Designing a nanobody against an MmcQ/YjbR family protein

How does a binder grip a surface made largely of loops, where acidic side chains sit beside exposed backbone and small nonpolar patches? Covering polar groups strips away their water, a cost that new interactions must repay. This is the problem posed by a site on an MmcQ/YjbR family DNA-binding protein from Pandoraea.

Target sequence: MPSTISNSLLWIFEPLENDETFIPRKMFGADVAYVHGEQCLAVIDRDAPWDGLLVCTSREHHASLMGEMPVLRPHPVLGKWLYLPQSEAEFESVARHLTARVLAGDPRIGVEPKPRKPRKPRQPGK

Starting nanobody: DVQLQASGGGSVQAGGSLRLSCVASQNVSSLKATGWYRQVPGSQRERVALITNAGKTLAGSVEGRFTISRDNAKNSIYLQMNNLKPEDSAVYYCRAFKGQLYWGQGTQVTVSS

Predicted structure:
């Protein structure tokens, strides 16, 4: 279990921890969940609009996801993703619904990570 | 590490059927998040069907028409595609997770109206 010292929203990822494809990553004060090999969710505990849960998705899924969960909105900076502000009265219930959809493999949630250059090559014998 | 070989694509009239096959170089029971994705030129690859610990899921646009399955004896993952539509035309890729993602080569599916 990773440390939760700096992010009070890590409890959102707890249902994902039993899936062997779950890989948590830290990115500039956000915690990101990879599930089934895709980047699915991010939680951030700062000031709006970086206060809550980001749903990693594409614009083609916005209408369907927002129709199902009307409290979601496009993130004002990362507009391809949807945003669930922590201030929403339904925050906890919608966050739990989203993690269940991620575990089920909902095709509307998850983005393929862009290819990255490998880290410095491992020397022989390391 | 894991090699995946996809096949079964081709051309078919709307309303027709195709079955895609993906043969794995390892025991498919050791692979996780196995499934099928598709891509049209100029678009991101999209998930079509996936087998997870929670069961099987299909994209909404193919639900009721496509079925995903595994055959452990043949080390294979299948996508049965029925009632095909022109919007199903794409390159289809199988993939699996074992510590990291592995992708097969694409197989072209073309559905004419």
């Amino acid at each position: 279990m990773p440390s939760t010292i700096s992010n009070s929203l890590l409890w959102i990822f707890e249902p994902l921890e039993n899936d062997e494809t779950f890989i948590p990553r830290k990115m500039f004060g956000a915690d990101v969940a990879y599930v089934h090999g895709e980047q699915c969710l991010a939680v951030i505990d700062r000031d709006a609009p970086w206060d809550g849960l980001l749903v990693c998705t594409s614009r083609e899924h916005h209408a369907s996801l927002m129709g199902e969960m009307p409290v979601l909105r496009p993130h004002p900076v990362l507009g391809k993703w949807l945003y669930l502000p922590q201030s929403e009265a339904e925050f906890e219930s919608v966050a739990r619904h989203l993690t269940a959809r991620v575990l089920a493999g909902d095709p509307r949630i998850g983005v393929e990570p862009k290819p990255r250059k490998p880290r410095k090559p491992r020397q022989p014998g390391k | 590490d894991v090699q995946l070989q996809a096949s079964g694509g081709g051309s078919v009239q709307a309303g027709g059927s195709l079955r895609l096959s993906c043969v794995a170089s390892q025991n498919v029971s050791s692979l996780k998040a196995t499934g099928w994705y598709r891509q049209v030129p100029g678009s991101q690859r999209e998930r079509v069907a996936l087998i997870t610990n929670a069961g099987k899921t299909l994209a909404g646009s193919v639900e009721g028409r496509f079925t995903i399955s595994r055959d452990n004896a043949k080390n294979s993952i299948y996508l049965q595609m029925n009632n095909l539509k022109p919007e199903d035309s794409a390159v289809y890729y199988c993939r699996a997770f074992k510590g990291q993602l592995y992708w097969g080569q694409g197989t072209q599916v073309t559905v004419s109206s």

Every structure and outcome here is computed, with binding judged from predicted interfaces rather than measured. Numbering runs sequentially along each chain, not by an antibody scheme. Each round alters the template, the best nanobody so far, which begins as the sequence above.

1. Problem: What do Ala33 to Ser, Leu50 to Asp and Phe97 to Glu do together? Ala33 and Leu50 rest against target His36, and Phe97 covers target Thr21, Ile23 and Gly37. Solution: The combination is predicted to be severely damaging. No reliable pose emerges. Adding acids near an acidic surface may be costly, but the substitutions cannot be judged separately.

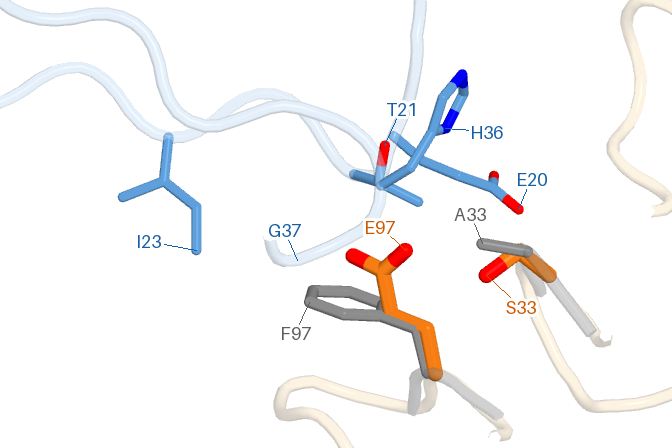
Phe97 to Glu and Ala33 to Ser, overlaid on the template's pose near target Thr21, His36 and Gly37, with old side chains gray, new ones orange and target residues blue. Only one of the repeated predictions is pictured each time, with dashes for its possible hydrogen bonds; the description keeps to bonds found in a majority of the models.

2. Problem: Leu58, in CDR2, only grazes target Pro107. How does Leu58 to Tyr fare? Solution: It is predicted to be advantageous and enters the template. Tyrosine is just as peripheral, so the contacts leave the gain unexplained.

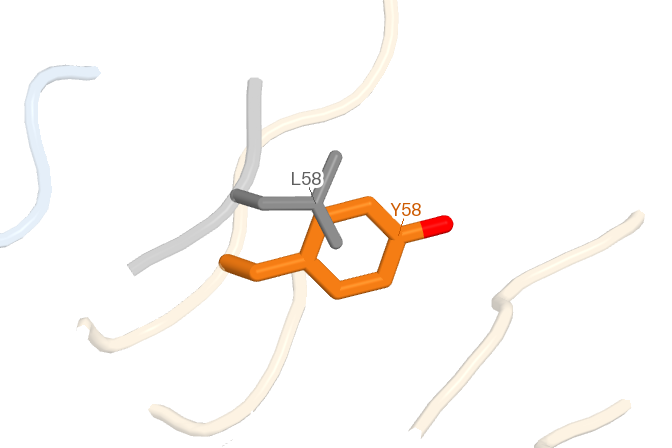
Leu58 to Tyr, with no target residue near enough to draw.

3. Problem: What follows from Leu50 to Ser alone, where CDR2 meets target His36? Solution: This is predicted to destabilize the complex greatly, leaving no trustworthy pose. Serine is probably too small and polar to cover the histidine ring.

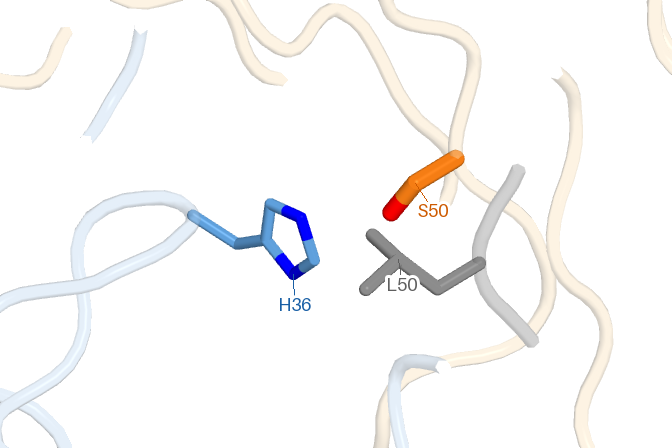
Leu50 to Ser beside target His36.

4. Problem: Leu101, in CDR3, lies against target Gly37. What about Leu101 to His? Solution: The substitution is predicted to be highly damaging. The model finds no convincing arrangement, perhaps because a rigid, polar ring fits poorly against the glycine backbone.

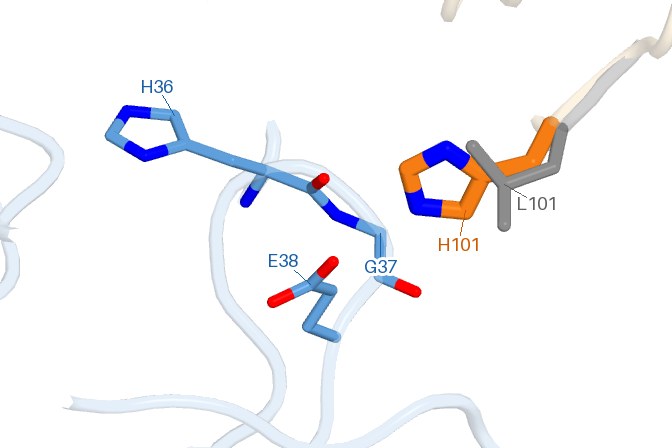
Leu101 to His, overlaid on the template's pose near target His36, Gly37 and Glu38.

5. Problem: What is the effect of Ala33 to Tyr, at CDR1's contact with target His36? Solution: A large destabilization is predicted. The docking becomes uncertain, suggesting there is too little room for an aromatic ring.

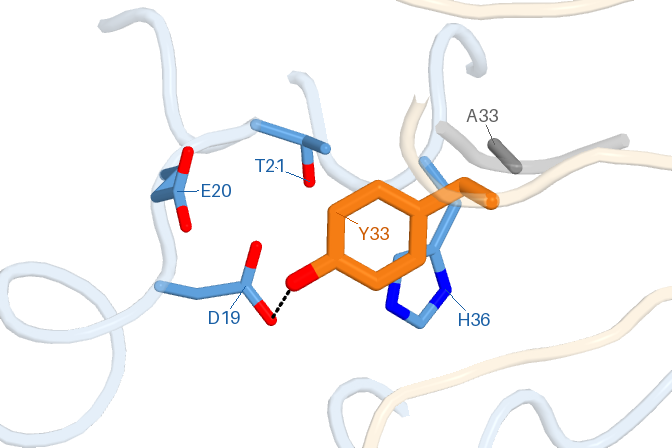
Ala33 to Tyr near target Glu20, Thr21 and His36.

6. Problem: How does Leu101 to Val affect the contact with target Gly37? Solution: It is predicted to stabilize the complex and is carried forward. Valine still touches Gly37, while target Glu112 trades its salt bridge with binder Arg45 for one with binder Arg95 and a hydrogen bond from binder Tyr37. The shorter side chain may permit this rearrangement.

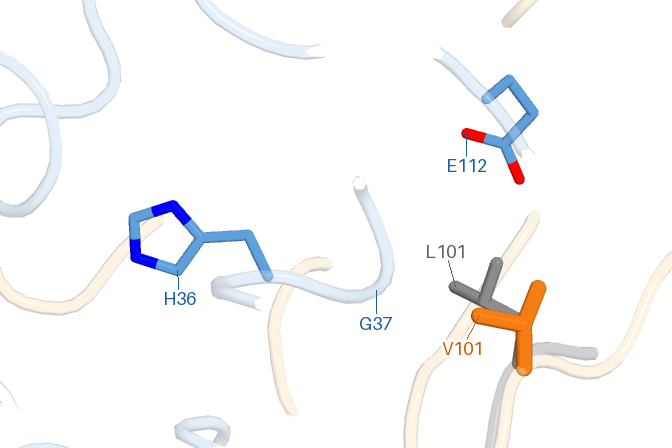
Leu101 to Val with target His36, Gly37 and Glu112.

7. Problem: Lys32, in CDR1, forms a salt bridge with target Glu20 and touches target Thr21. What does Lys32 to Leu do? Solution: The change is predicted to be advantageous, and the template adopts it. Leucine nestles against both residues. An exposed salt bridge competes with water, so nonpolar packing may be worth more here.

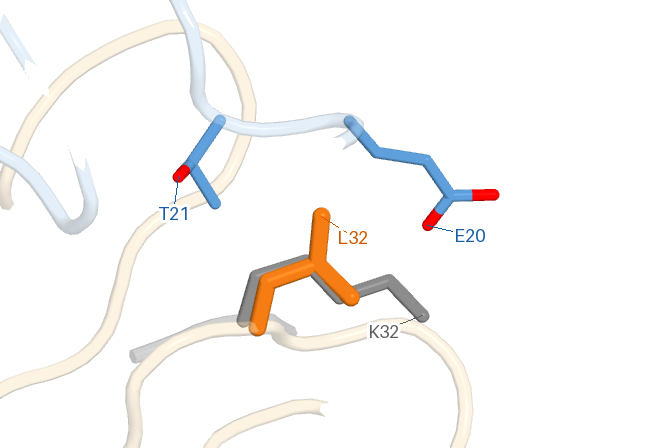
Lys32 to Leu beside target Glu20 and Thr21.

8. Problem: Thr52, in CDR2, leans on target His36. What happens with Thr52 to His? Solution: On this template it is predicted to be strongly damaging. His52 meets target Ala104 instead. Binder Phe97 gains contact with His36 and binder Arg47 bonds to the backbone of target Ile109, but these apparently fail to compensate.

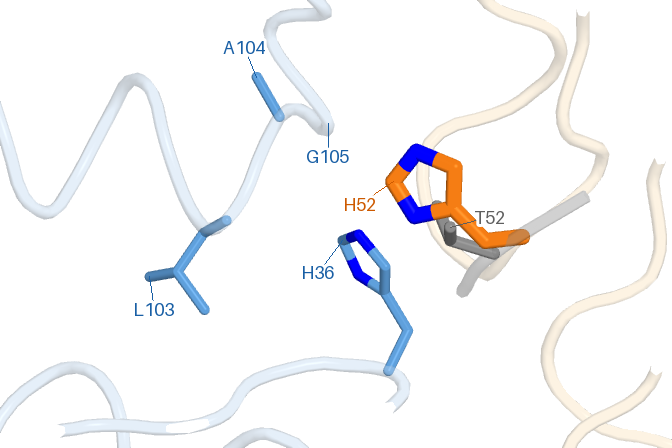
Thr52 to His among target His36, Leu103, Ala104 and Gly105.

9. Problem: How do Tyr58 to Asn, Phe97 to Leu and Gly99 to Ser act together? Phe97 covers target Thr21, Ile23 and Gly37, while Tyr58 and Gly99 skim target Pro107 and Ile23, respectively. Solution: The set is predicted to destabilize the complex sharply. The nanobody docks differently, with Asn58 on target Thr21, Leu97 on target Tyr34 and Ser99 lacking a steady partner. Losing the phenyl ring may contribute, though the cause is not isolated.

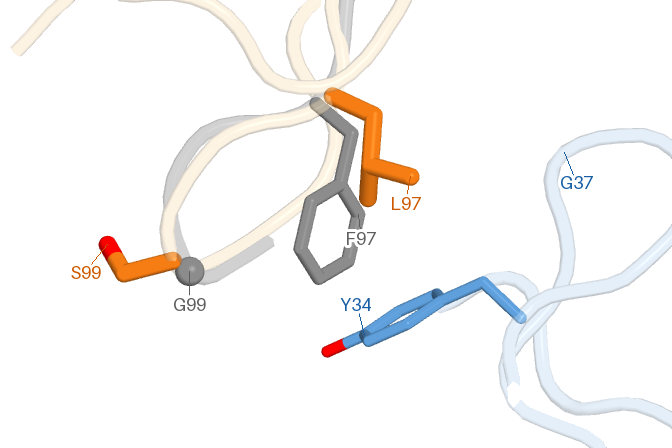
Phe97 to Leu and Gly99 to Ser near target Tyr34 and Gly37, with the template overlaid on the new pose.

10. Problem: Arg95, in CDR3, hydrogen-bonds to the backbone of target His36 and Gly37 and pairs with target Glu112. What comes of Arg95 to Leu? Solution: Severe damage is predicted, with no dependable pose. Leucine offers neither charge nor side-chain hydrogen bonds, likely leaving those polar groups unsatisfied.

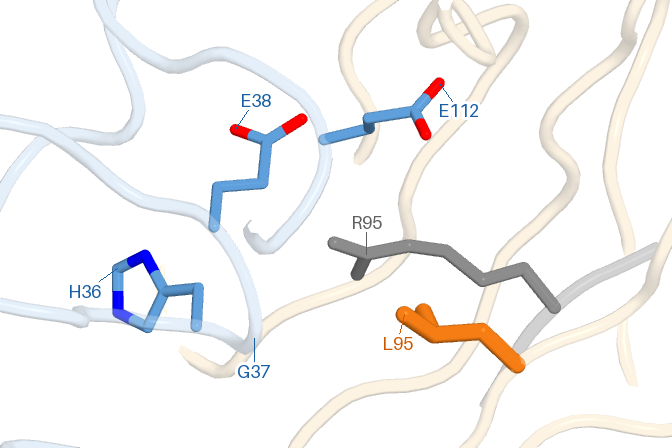
Arg95 to Leu near target His36, Gly37, Glu38 and Glu112.

11. Problem: Tyr58 brushes target Pro107. What does Tyr58 to Phe, removing the hydroxyl, change? Solution: It is predicted to be tolerated, with no real gain, so tyrosine stays. Phenylalanine makes the same faint contact, and the hydroxyl seems dispensable.

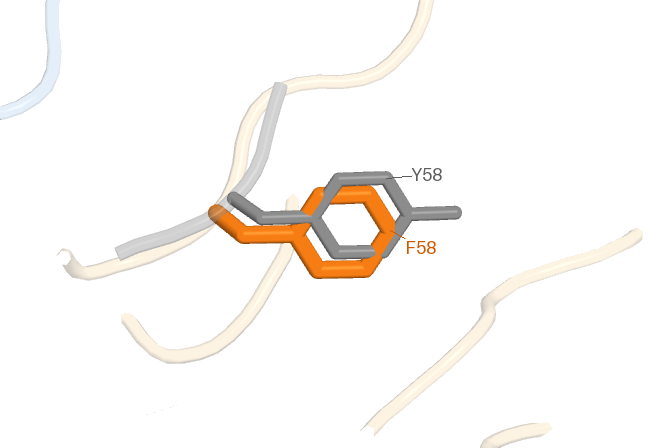
Tyr58 to Phe, with no target residue within drawing distance.

12. Problem: What about Ala33 to Leu, Thr52 to Leu and Tyr58 to Leu? The first two positions touch target His36, and the last skims target Pro107. Solution: Together they are predicted to be very damaging. No credible pose results. Crowding around His36 is plausible, but no single substitution can be blamed.

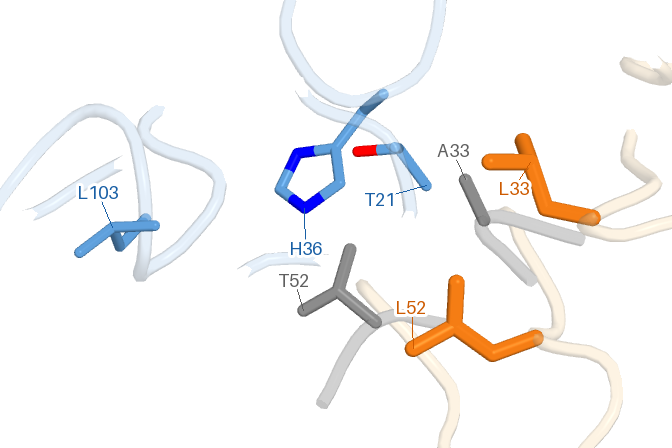
Ala33 to Leu and Thr52 to Leu near target Thr21, His36 and Leu103.

13. Problem: How does CDR2 respond to Thr52 to His, Gly55 to Arg and Lys56 to Ile? Thr52 touches target His36, while the others have no lasting target contact. Solution: The trio is predicted to stabilize the complex and joins the template. His52 now lies against target Thr21 and His36 and, along with binder Asn53, hydrogen-bonds to target Asp19. Arg55 replaces binder Ala54 against target Ala104, and Ile56 has no steady partner. Binder Ala33 leaves His36, Phe97 shifts from target Ile23 to His36, and Arg47 bonds to the target's Ile109 backbone. Since His52 alone fared badly, its new neighbours may reshape the loop to accommodate it.

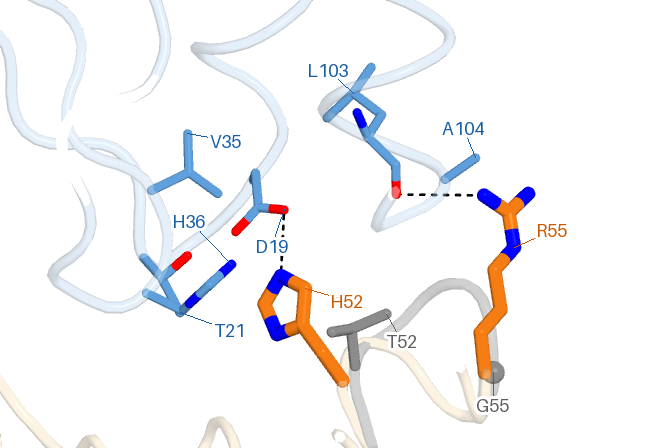
Thr52 to His and Gly55 to Arg with target Asp19, Thr21, His36 and Ala104.

14. Problem: What results from Leu32 to Asn, Leu50 to His and Asn53 to Tyr? Leu32 touches target Glu20 and Thr21, Leu50 covers target His36, and Asn53 bonds to target Asp19. Solution: The group is predicted to be damaging. Asn32 retains only Thr21, His50 stays on His36, and Tyr53 exchanges Asp19 for packing and a backbone hydrogen bond at Glu20. Reduced nonpolar cover or the lost Asp19 bond could be responsible.

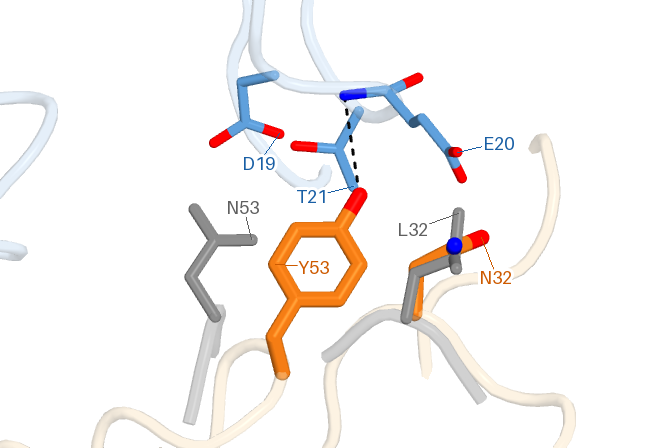
Leu32 to Asn and Asn53 to Tyr near target Asp19, Glu20 and Thr21.

15. Problem: With Tyr58 still just reaching target Pro107, what does the reversal Tyr58 to Leu do? Solution: It is predicted to be neutral, and the template keeps tyrosine. Leucine makes equally little contact, so the earlier preference for tyrosine may depend on the surrounding sequence.

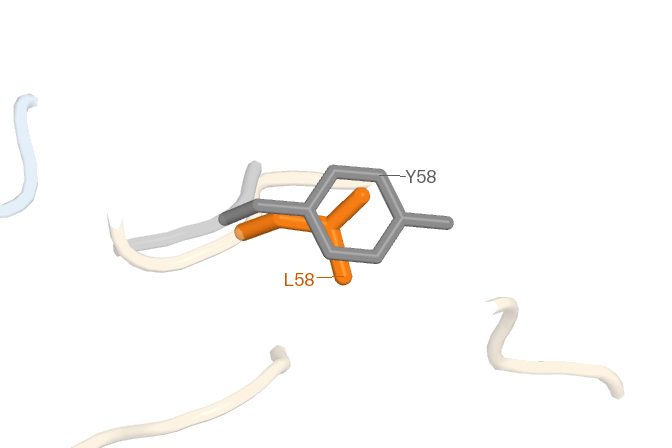
Tyr58 to Leu, with no target residue close enough to show.

16. Problem: Arg95 links the backbone of target His36 with the charge of target Glu112. How does Arg95 to His compare? Solution: It is predicted to destabilize the complex substantially. The backbone bond survives, but Glu112 turns to binder Arg45 and loses its packing with binder Tyr37 and Trp103. Histidine, shorter and mostly uncharged, probably cannot hold both partners.

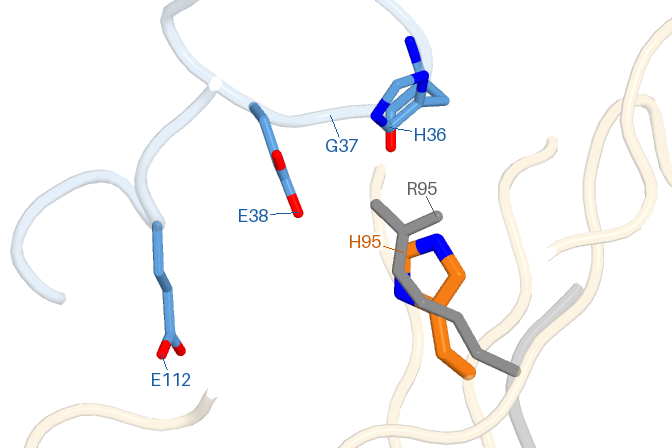
Arg95 to His near target His36, Gly37, Glu38 and Glu112.

17. Problem: Arg55 rests on target Ala104. What is the effect of Arg55 to Trp? Solution: The substitution is predicted to be heavily damaging. Tryptophan still touches Ala104, but binder Phe97 loses target His36 and Gly37. Binder Ala33 regains His36, and binder Arg47 and Asn53 bond to the backbone of target Asp106 and Leu103, respectively. The rigid ring may tilt the nanobody at CDR3's expense.

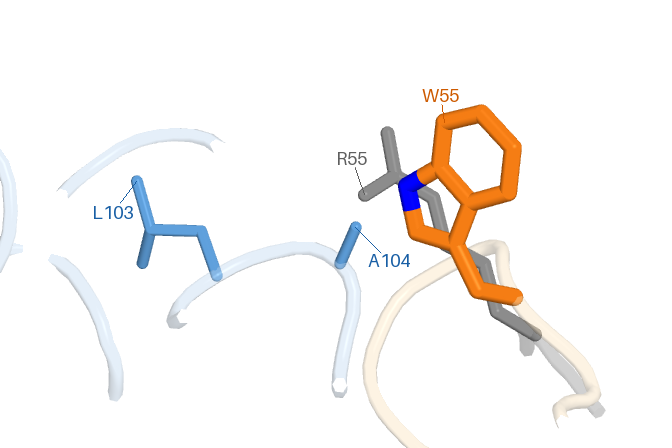
Arg55 to Trp beside target Leu103 and Ala104.

18. Problem: Phe97 spans target Thr21, His36 and Gly37. What happens with Phe97 to Gln? Solution: A major loss of stability is predicted, and the pose becomes unreliable. A flexible polar amide likely cannot replace a broad, flat ring on this patch.

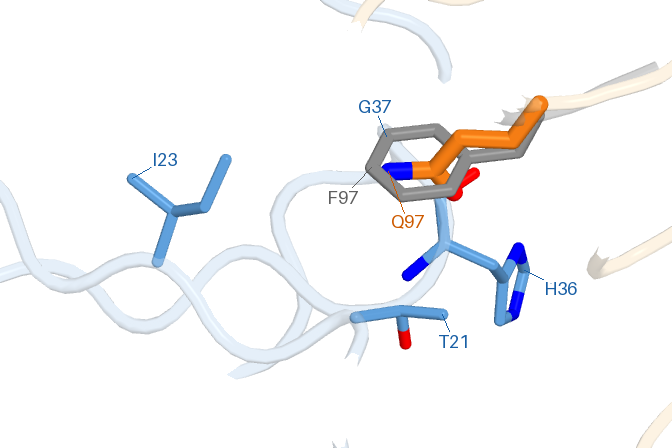
Phe97 to Gln, overlaid on the template's pose near target Thr21, Ile23, His36 and Gly37.

The best design is the template from round 13, carrying Leu32, His52, Arg55, Ile56, Tyr58 and Val101. It has a confidently modelled interface and is predicted to be far better than the start.

Final nanobody: DVQLQASGGGSVQAGGSLRLSCVASQNVSSLLATGWYRQVPGSQRERVALIHNARITYAGSVEGRFTISRDNAKNSIYLQMNNLKPEDSAVYYCRAFKGQVYWGQGTQVTVSS

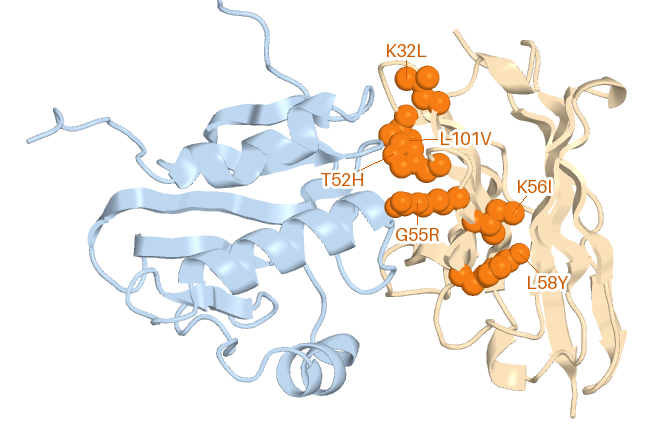
The final complex, with the target pale blue, the binder pale orange and side chains that differ from the start as orange spheres.

What does this target want? The predictions favor close packing around its Thr21, His36 and Gly37, supplied by an aromatic Phe97, a nonpolar Leu50 and a compact Val101, with Leu32 against target Glu20 and Thr21. They also favor a long, positive Arg95 joining the target's His36 backbone to its Glu112. Binder Tyr37 and Arg47 engage target Glu38 in both the starting and final models, though neither is varied.

In CDR2, His52 is favored in the company of Arg55 and Ile56, where it joins Asn53 in bonding to target Asp19. Position 58 is comparatively forgiving. The predictions argue against bulk at binder position 33, serine at 50, tryptophan at 55, histidine at 101, and giving up either Arg95 or Phe97.